The target is a stress-response A/B barrel domain-containing protein from Neocallimastigaceae, and the chain shown may be one domain of it. The site is a helical stretch running from D65 through V72, with P35, N36 and D63 in nearby loops and H73 and P74 just after it. It mixes greasy patches (V69, V72, P74) with acidic ones (D63, D65), so a binder has to satisfy both.

Target sequence: MAILHTIIFKAKADVKQEEVEKVLKALGDLGKVIPNLSNYKCGTNFSDRSKGFTHSFQVEVPDKDALQVYQVHPEHVRVRDTMLKPIAEDLLCIDYEF

The binder is a nanobody, a single antibody domain that reaches its target mainly through three loops, CDR1 to CDR3. Residues are numbered sequentially along each chain.

Starting binder sequence: DVQLVESGGGLVQPGGSLRLSCAASGRTSGIYVMGWFRQAPGKEREFVVAILKKYIFGDAVSLEGRFTISRDNAKNTVYLQINSLRPEDTAVYYCASLLEGSGFYDPDYWDSLYWGQGTLVTVSS

Folding the sequences together gives this model.
């Protein structure tokens, strides 16, 4: 069963939208080097029922082992730790099979 | 815990081939990922290729498919076949492993890897 991996995060108040968009682009570009990623989507939240969360991105993988390849891949770890974490105040992750 | 021992390094001419081995011992039942990194003189250690269950992943584009990983589960051993060797492949090659569950919740993921002592590959005329 395929998996939808979804991240919802709250950008720090002092981070400009342009900087967040660079991070979201870098996350999407991981599909060029990490295998079995598909259907990347990202965006800026416009809902007022989001508890202050500002952005989201998601990607599909074919199974749990492919999700773990993504999670441990050195390029994902680099982008997460050097780009995403510095701009995010808070983050939620939801993974489900479909 | 897990011990990793690499072998198969040496001196080769450009265009040659080498097969590196990495044997795991100790508490190997929890090994989830095994793979290869390398460190050229004066450079940071860089990822080459790894195997997780049925998935193989690495930098195939920049390495032009010259590096092939395989695994013998009965021996808890992974191999790195390096073909068409070039002088820029000169490096110490390290085997690394990650135990199941240690890499997903650990913010210092790289500190959770078990490392071998390395095997030197030298490519020169």
């Amino acid at each position: 069963m395929a998996i939808l991996h979804t991240i919802i995060f709250k950008a720090k108040a002092d981070v400009k939208q342009e900087e967040v968009e660079k991070v979201l682009k870098a996350l999407g570009d991981l599909g060029k080097v990490i295998p079995n990623l598909s259907n990347y989507k990202c965006g800026t939240n416009f809902s007022d029922r989001s508890k202050g969360f500002t952005h989201s991105f998601q990607v599909e993988v074919p199974d749990k082992d492919a999700l773990q390849v993504y999670q441990v891949h050195p390029e994902h770890v680099r982008v997460r730790d050097t780009m995403l974490k510095p701009i995010a105040e808070d983050l939620l992750c939801i993974d489900y099979e479909f | 815990d897990v011990q990793l021992v690499e072998s198969g390094g040496g001196l080769v001419q450009p265009g040659g081939s080498l097969r590196l081995s990495c044997a795991a011992s100790g508490r190997t039942s929890g090994i989830y990922v095994m793979g290869w990194f390398r460190q050229a003189p004066g450079k940071e250690r860089e990822f080459v290729v790894a195997i997780l269950k049925k998935y193989i992943f690495g930098d195939a584009v920049s390495l032009e498919g010259r590096f092939t990983i395989s695994r013998d589960n009965a021996k808890n051993t992974v191999y790195l076949q390096i073909n068409s060797l070039r002088p820029e492949d000169t490096a110490v090659y390290y085997c690394a492993s990650l135990l199941e569950g240690s890499g997903f919740y650990d913010p210092d993921y790289w500190d959770s890897l078990y490392w071998g002592q390395g095997t030197l590959v030298t490519v020169s005329s």

In the starting model, the binder's CDR2 does much of the work. L52 lies against the target's D65, Q68 and V69; K54 forms a salt bridge with D63; Y55 covers several residues and hydrogen-bonds to D63; F57 sits on P35, V69 and H73. From CDR1, Y32 touches D65 and Q68. CDR3 adds L98, F104, Y109 and W110, and F47 of the framework rests on P74. Structures and outcomes alike are computed from modelled interfaces; none is measured in the laboratory.

Each candidate below changes the running best, which at first is the starting binder. Try to guess each answer before reading on.

## D106A

What happens when D106 in the binder's CDR3, which only grazes the target's R80, becomes a small, uncharged alanine?

Predicted binding is essentially unchanged, and the running best stays as it is. A106 makes only slight contact with Q68 and Q71, while L98 no longer packs against V72. The aspartate's contact is weak to begin with, which probably explains why so little changes.

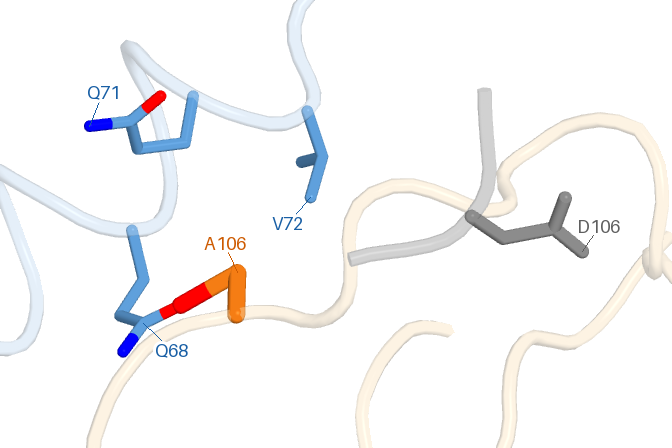
Close-up of D106A, with the old side chain in gray, the new one in orange and the target's Q68, Q71 and V72 in blue. Each close-up shows one of several predicted models, with close polar atoms joined by dashes; only those that persist from model to model count as bonds in the text.

## Y55R/F104H

Y55 in CDR2 packs on the target's N36, D63, D65, A66 and V69 and hydrogen-bonds to D63; F104 in CDR3 packs on Q68. Can arginine and histidine take over?

Predicted binding is strongly reduced, so neither mutation is kept. The model finds no reliable placement for this candidate, so its new contacts cannot be read. Arginine's positive charge should suit the nearby acids, but it lacks tyrosine's aromatic ring, which may matter more. The pair doesn't show which mutation does the harm.

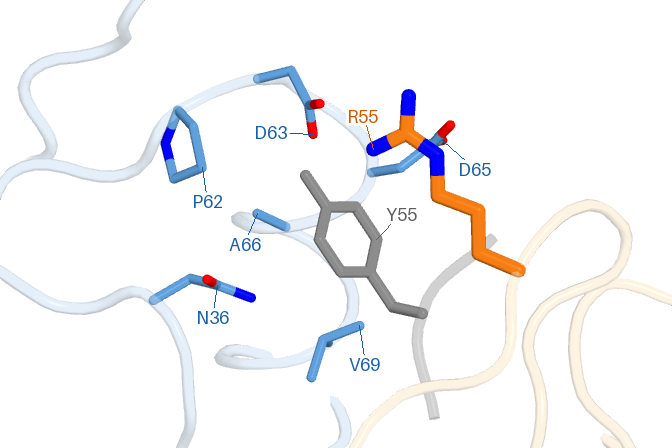
Close-up of Y55R, with the target's N36, P62, D63, D65, A66 and V69.

## L52I/F104R

L52 in CDR2 packs on the target's D65, Q68 and V69, and F104 in CDR3 packs on Q68. What if the first becomes isoleucine, a leucine isomer branched closer to the backbone, and the second a long, charged arginine?

The candidate has reduced predicted binding and is set aside. I52 keeps Q68 and V69 but loses D65. R104 stays on Q68 and adds a hydrogen bond to it. Elsewhere, Y32 gains D65, F57 trades P35 for V72, P107 gains R80, and L98 loses V72. The new hydrogen bond evidently doesn't make up for the rest, perhaps because greasy contacts are lost, though the two mutations can't be separated here.

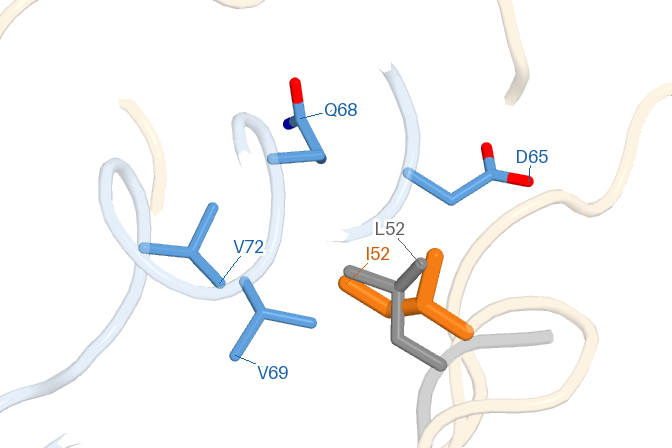
Close-up of L52I, with the target's D65, Q68, V69 and V72.

## Y55F/F57Y

Here a hydroxyl group leaves one CDR2 position and appears at another. Y55 has its broad contacts and its hydrogen bond to the target's D63, while F57 packs on P35, V69 and H73. Does the swap hold?

It does not: predicted binding falls a long way, and the running best is kept. Again the modelled pose is too uncertain to give new contacts. F55 cannot make a side-chain hydrogen bond to D63, and Y57 brings a polar group to a largely greasy spot. Either could contribute.

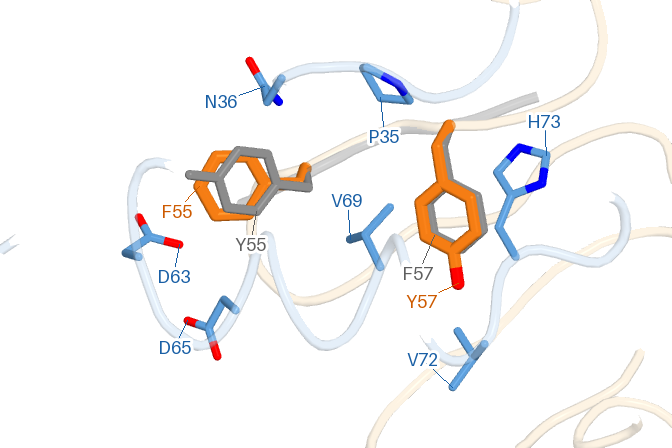
Close-up of Y55F/F57Y, with the target's P35, N36, D63, D65, V69, V72 and H73.

## L52I alone

With F104 left in place, does L52 still tolerate isoleucine? The leucine packs on the target's D65, Q68 and V69.

Predicted binding is reduced, and leucine stays. I52 again loses D65 while holding Q68 and V69. Y32 picks up D65 and F57 gains V72, but F57 gives up P35, L98 gives up V72, and W110 gives up P74. This mutation is enough by itself to cause a drop. The likely reason is shape: isoleucine is as greasy as leucine but branches differently, and the neighbouring contacts shift with it.

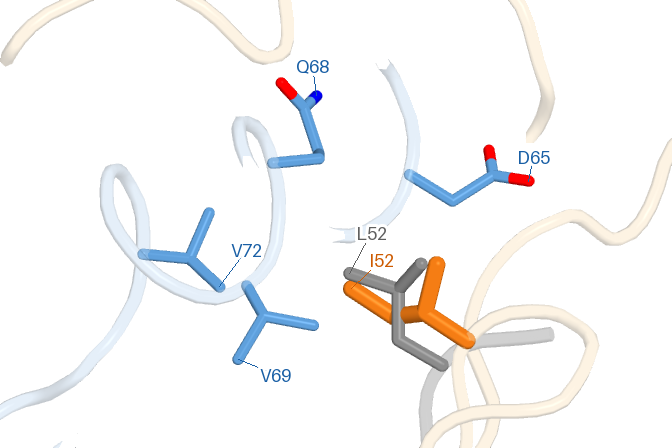
Close-up of L52I on its own, with the target's D65, Q68, V69 and V72.

## Y55F alone

How much can one hydroxyl group matter? Y55 packs on the target's N36, D63, D65, A66 and V69 and hydrogen-bonds to D63; phenylalanine keeps the ring and drops the hydroxyl.

It appears to matter a great deal, since predicted binding is far lower and the candidate is dropped. No dependable pose emerges, so the surviving contacts are unknown. The clearest chemical difference is the lost ability to hydrogen-bond to D63, which is the probable cause.

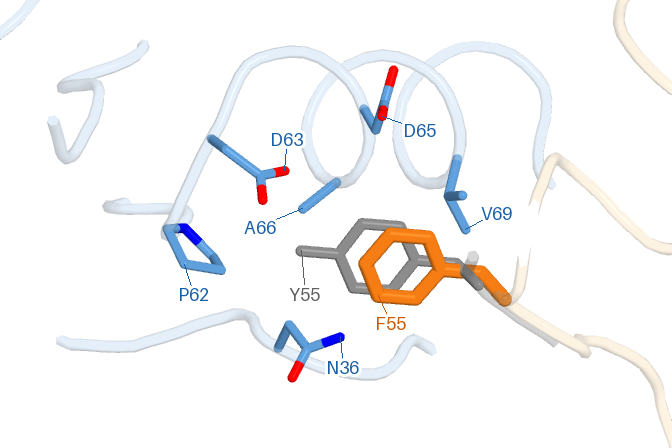
Close-up of Y55F on its own, with the target's N36, P62, D63, D65, A66 and V69.

## G103P/P107Q

Two CDR3 positions change together. G103 has no lasting contact with the target, and P107 only grazes R80. Can a proline at 103 and a glutamine at 107 make a difference from there?

Predicted binding is improved, and this candidate becomes the running best. Neither new residue holds a steady contact, but the framework's F37 now packs on the target's P74. Proline stiffens a backbone and glycine loosens it, so a steadier loop is possible; the contacts alone don't settle it, nor do they divide the credit between the two mutations.

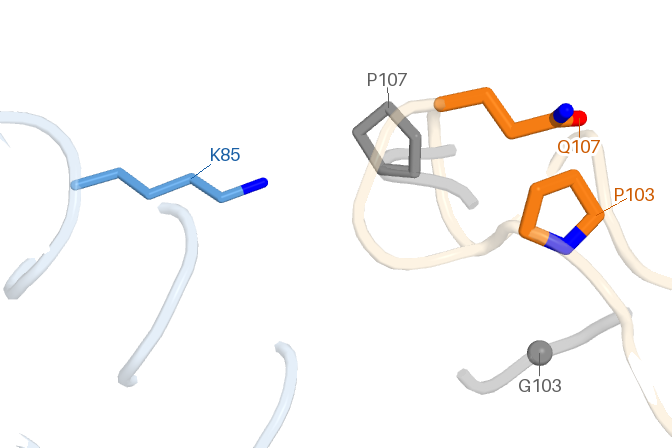
Close-up of G103P/P107Q, with the target's K85.

## Y105N/D106A

In the new running best, Y105 lightly touches the target's Q71, R80 and K85, and D106 has no steady contact. What do a smaller polar asparagine and an alanine do here?

This time predicted binding is reduced, and both mutations are discarded. N105 keeps only a faint touch on R80, while A106 packs on D81. Asparagine is smaller than tyrosine and has no ring, so lost coverage is a plausible reason, but the pair leaves each mutation's share open.

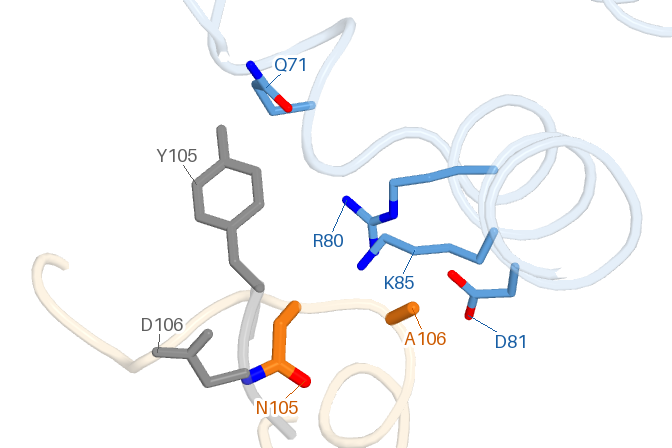
Close-up of Y105N/D106A, with the target's Q71, R80, D81 and K85.

## Y32D/K53E

Y32 in CDR1 packs on the target's Q68, and K53 in CDR2 packs on D65. What follows if both become acidic?

The result is a large reduction in predicted binding, and the running best stands. D32 does form a hydrogen bond to Q68, but E53 sits close to D65, which carries the same negative charge. Repulsion there is the likely problem, although Y32D may add to it.

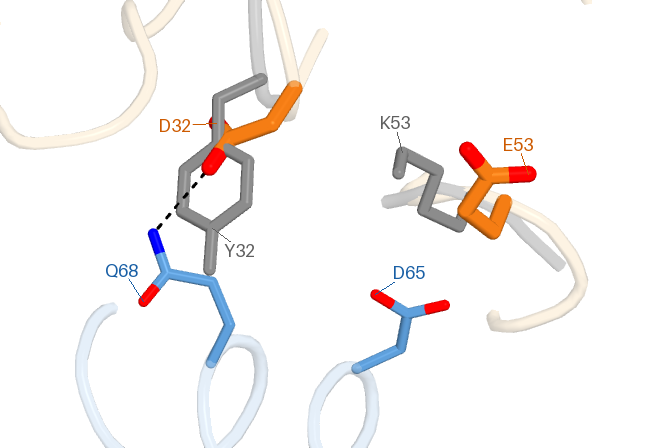
Close-up of Y32D/K53E, with the target's D65 and Q68.

## F57I/G58A

F57 packs on the target's P35, V69 and H73, and its neighbour G58 lightly touches V33 and H73. Will isoleucine and alanine serve as well?

Predicted binding drops sharply, so the mutations go no further. I57 keeps V69 and H73 but loses P35, and A58 retains only a slight touch on H73. Y32 gains D65, yet F37 loses P74, K54 loses its salt bridge with D63, and Y109 loses its hydrogen bond to the backbone of V72. Isoleucine is greasy but has no aromatic ring, which may be what is missed; G58A remains a possible contributor.

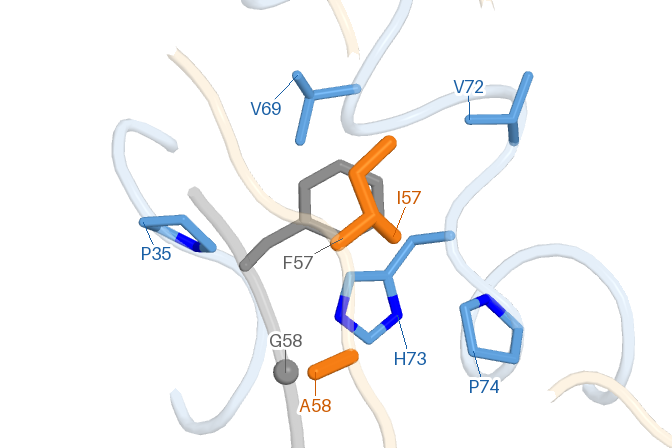
Close-up of F57I/G58A, with the target's P35, V69, V72, H73 and P74.

## Y55K/F57M

Y55 now packs on the target's D63, D65, A66 and V69, still with its hydrogen bond to D63, and F57 sits on P35, V69 and H73. Can a positive lysine and a flexible methionine replace the two rings?

They cannot, by this prediction: binding is strongly reduced and the running best is unchanged. The pose is unreliable, so new contacts can't be named. Lysine's charge should suit the acids, but both aromatic rings are gone, which probably costs more.

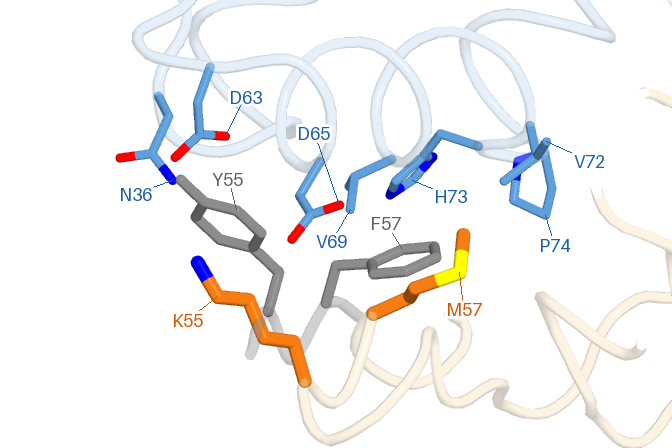
Close-up of Y55K/F57M, with the target's N36, D63, D65, V69, V72, H73 and P74.

## Y105H/Y109E

Y105 grazes the target's Q71, R80 and K85. Y109 packs on V72 and V77, and its side chain hydrogen-bonds to the backbone of V72. How do histidine and glutamate fare in their places?

Predicted binding is reduced, and both tyrosines stay. H105 only brushes R80. E109 loses the contacts of Y109 and lies near D81, another negative charge. D106 gains a hydrogen bond from its backbone to K85, which doesn't offset the losses. A charged side chain is a poor match for two valines, a likely reason here, though Y105H may share the blame.

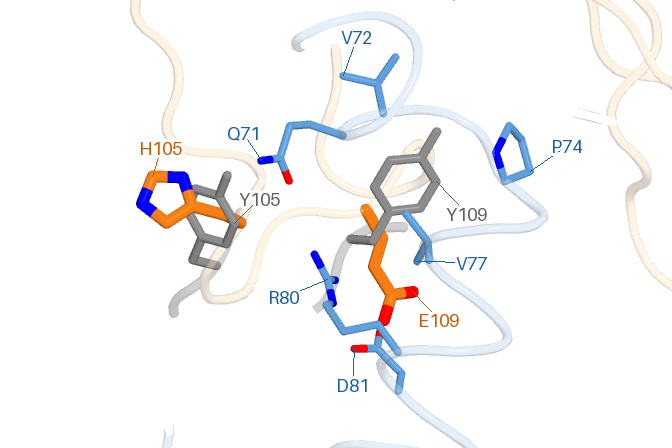
Close-up of Y105H/Y109E, with the target's Q71, V72, P74, V77, R80 and D81.

## Y105L

Taken singly, can Y105, with its light touches on the target's Q71, R80 and K85, become a greasy leucine?

The candidate shows reduced predicted binding and is not adopted. L105 still grazes R80 and K85 but not Q71, and F37 loses P74. Leucine offers no polar group or ring beside these polar and charged residues, which may explain the drop.

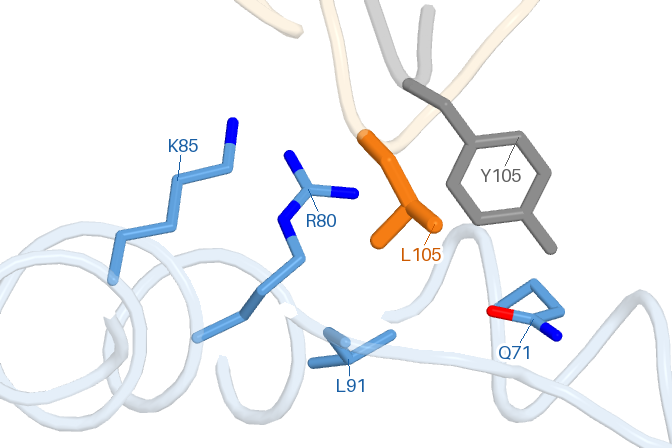
Close-up of Y105L, with the target's Q71, R80, K85 and L91.

## D106A again

This mutation made no real difference in the starting binder. Does that hold now that P103 and Q107 are present, with D106 making no steady contact?

Here predicted binding is reduced, so D106 stays. A106 makes no steady contact either, but Y109 loses its hydrogen bond to the backbone of V72. The effect therefore looks indirect, and the contacts don't show how it arises.

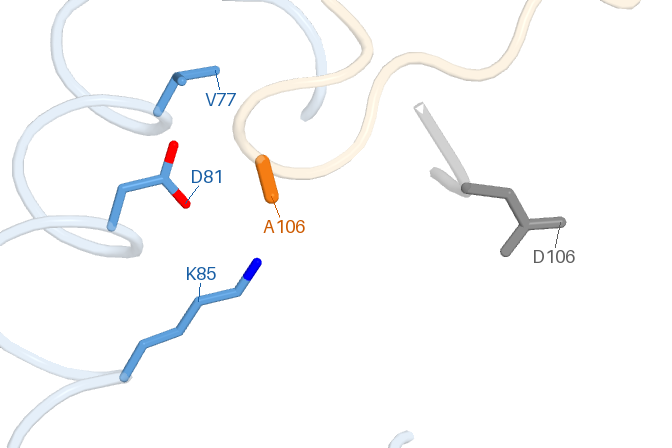
Close-up of D106A in the newer background, with the target's V77, D81 and K85.

## F57M

F57 packs on the target's P35, V69 and H73. Is methionine, greasy and flexible, acceptable when it is the only change?

Predicted binding is far lower, and phenylalanine is retained. M57 holds V69 and H73 and even gains V72, but loses P35. Since greasy contact largely survives, the missing aromatic ring is the likelier cause.

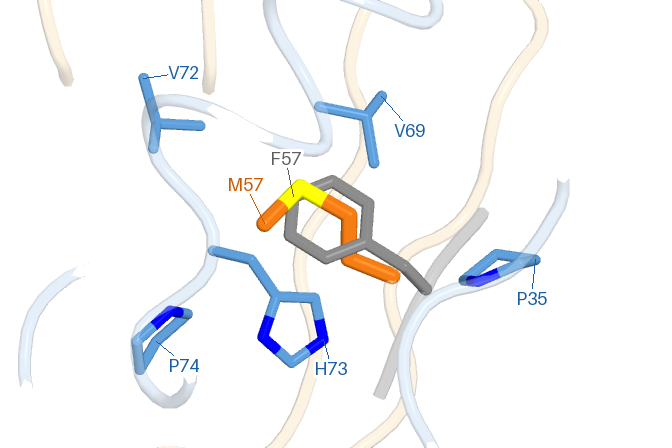
Close-up of F57M, with the target's P35, V69, V72, H73 and P74.

## F57G

What if F57 loses its side chain altogether, giving up its packing on the target's P35, V69 and H73?

A large reduction in predicted binding follows, and the mutation is rejected. The model no longer places the binder reliably. Glycine has no side chain to cover this greasy patch, which is reason enough to expect a loss.

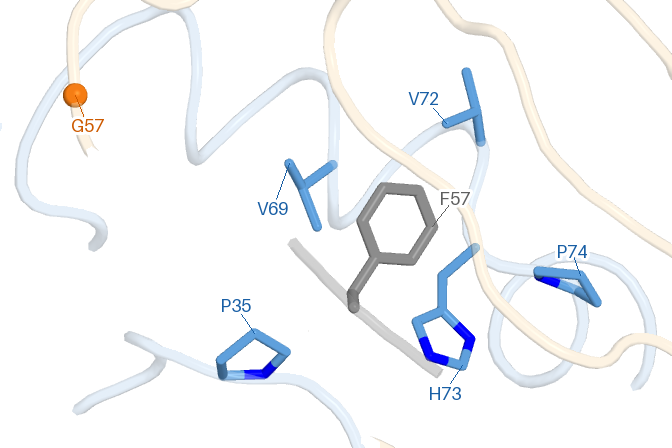
Close-up of F57G, with the target's P35, V69, V72, H73 and P74.

## Y32L

Y32 in CDR1 packs on the target's Q68. Does leucine, smaller and without a hydroxyl, do better or worse?

Predicted binding is improved, and Y32L joins G103P/P107Q in the running best. L32 still packs on Q68, and the neighbouring K53 now forms a salt bridge with D65. That added pairing of opposite charges probably accounts for at least part of the gain.

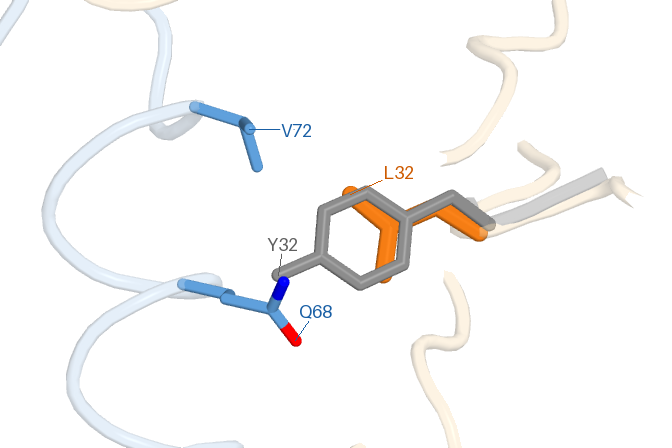
Close-up of Y32L, with the target's Q68 and V72.

## Y55L

Y55 packs on the target's D63, D65, A66 and V69 and hydrogen-bonds to D63. Can leucine do the job here too?

Predicted binding is strongly reduced, and Y55 remains. No trustworthy pose is available. Leucine has neither the ring nor the hydroxyl, so it can't replace the hydrogen bond to D63, a likely source of the loss.

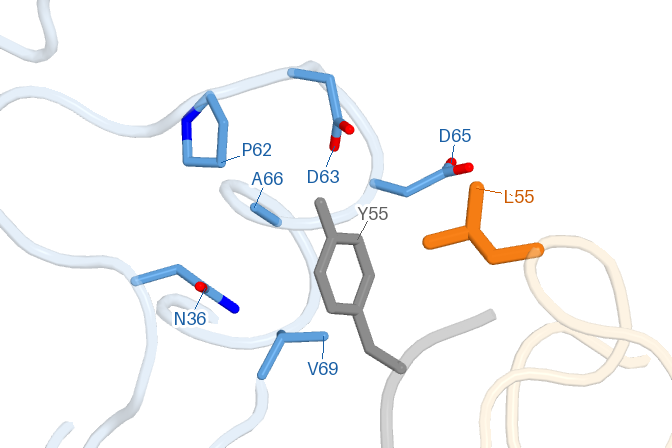
Close-up of Y55L, with the target's N36, P62, D63, D65, A66 and V69.

## The final design

The overall best is the starting binder with G103P, P107Q and Y32L. Its predicted binding is much improved over the start, and its modelled interface is confident.

Final binder sequence: DVQLVESGGGLVQPGGSLRLSCAASGRTSGILVMGWFRQAPGKEREFVVAILKKYIFGDAVSLEGRFTISRDNAKNTVYLQINSLRPEDTAVYYCASLLEGSPFYDQDYWDSLYWGQGTLVTVSS

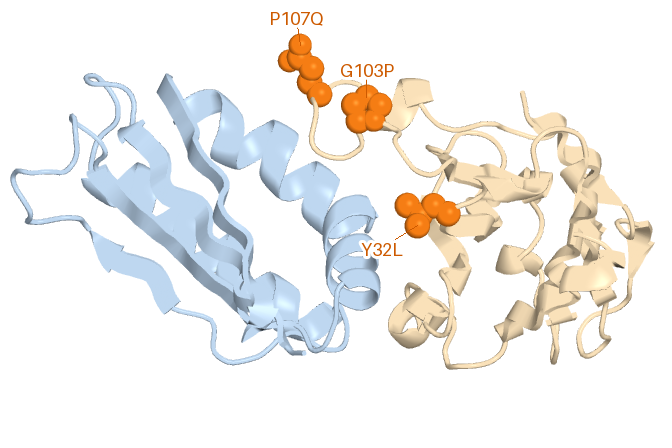
The whole final complex, with the target in pale blue, the binder in pale orange and the side chains that differ from the start as orange spheres.

## What this target wants from a binder

The predictions favor a CDR2 that meets both the acidic and the greasy parts of the site. Position 55 wants tyrosine: phenylalanine and leucine each fail alone, and arginine and lysine fail in pairs. A ring with a hydroxyl facing D63 fits all four results. Position 57 wants phenylalanine against P35, V69 and H73. Methionine and glycine are much worse alone, and isoleucine and tyrosine do poorly in pairs. Position 52 favors leucine over isoleucine.

Lysines at 53 and 54 suit D65 and D63. Acidic side chains near these residues look risky, though K53E is tried only alongside Y32D. At 32, leucine is favored over tyrosine, with the K53 salt bridge as a likely part of the benefit.

In CDR3, tyrosine at 109 suits V72 and V77, and glutamate near D81 looks unfavorable, with the doubt that Y105H came with it. Tyrosine at 105 is favored over leucine, and probably over asparagine and histidine. Aspartate at 106 is best kept with P103 and Q107, even though it has no steady contact. Phenylalanine at 104 packs on Q71 and V72 in the final model, but its replacements are tried only in pairs. L98 on V72, and F37 and F47 on P74, add greasy contacts that no candidate tests directly.

The broader lesson is to keep the aromatic anchors, match positive charge to the acids, and remember that a residue without contacts of its own can still shift those around it.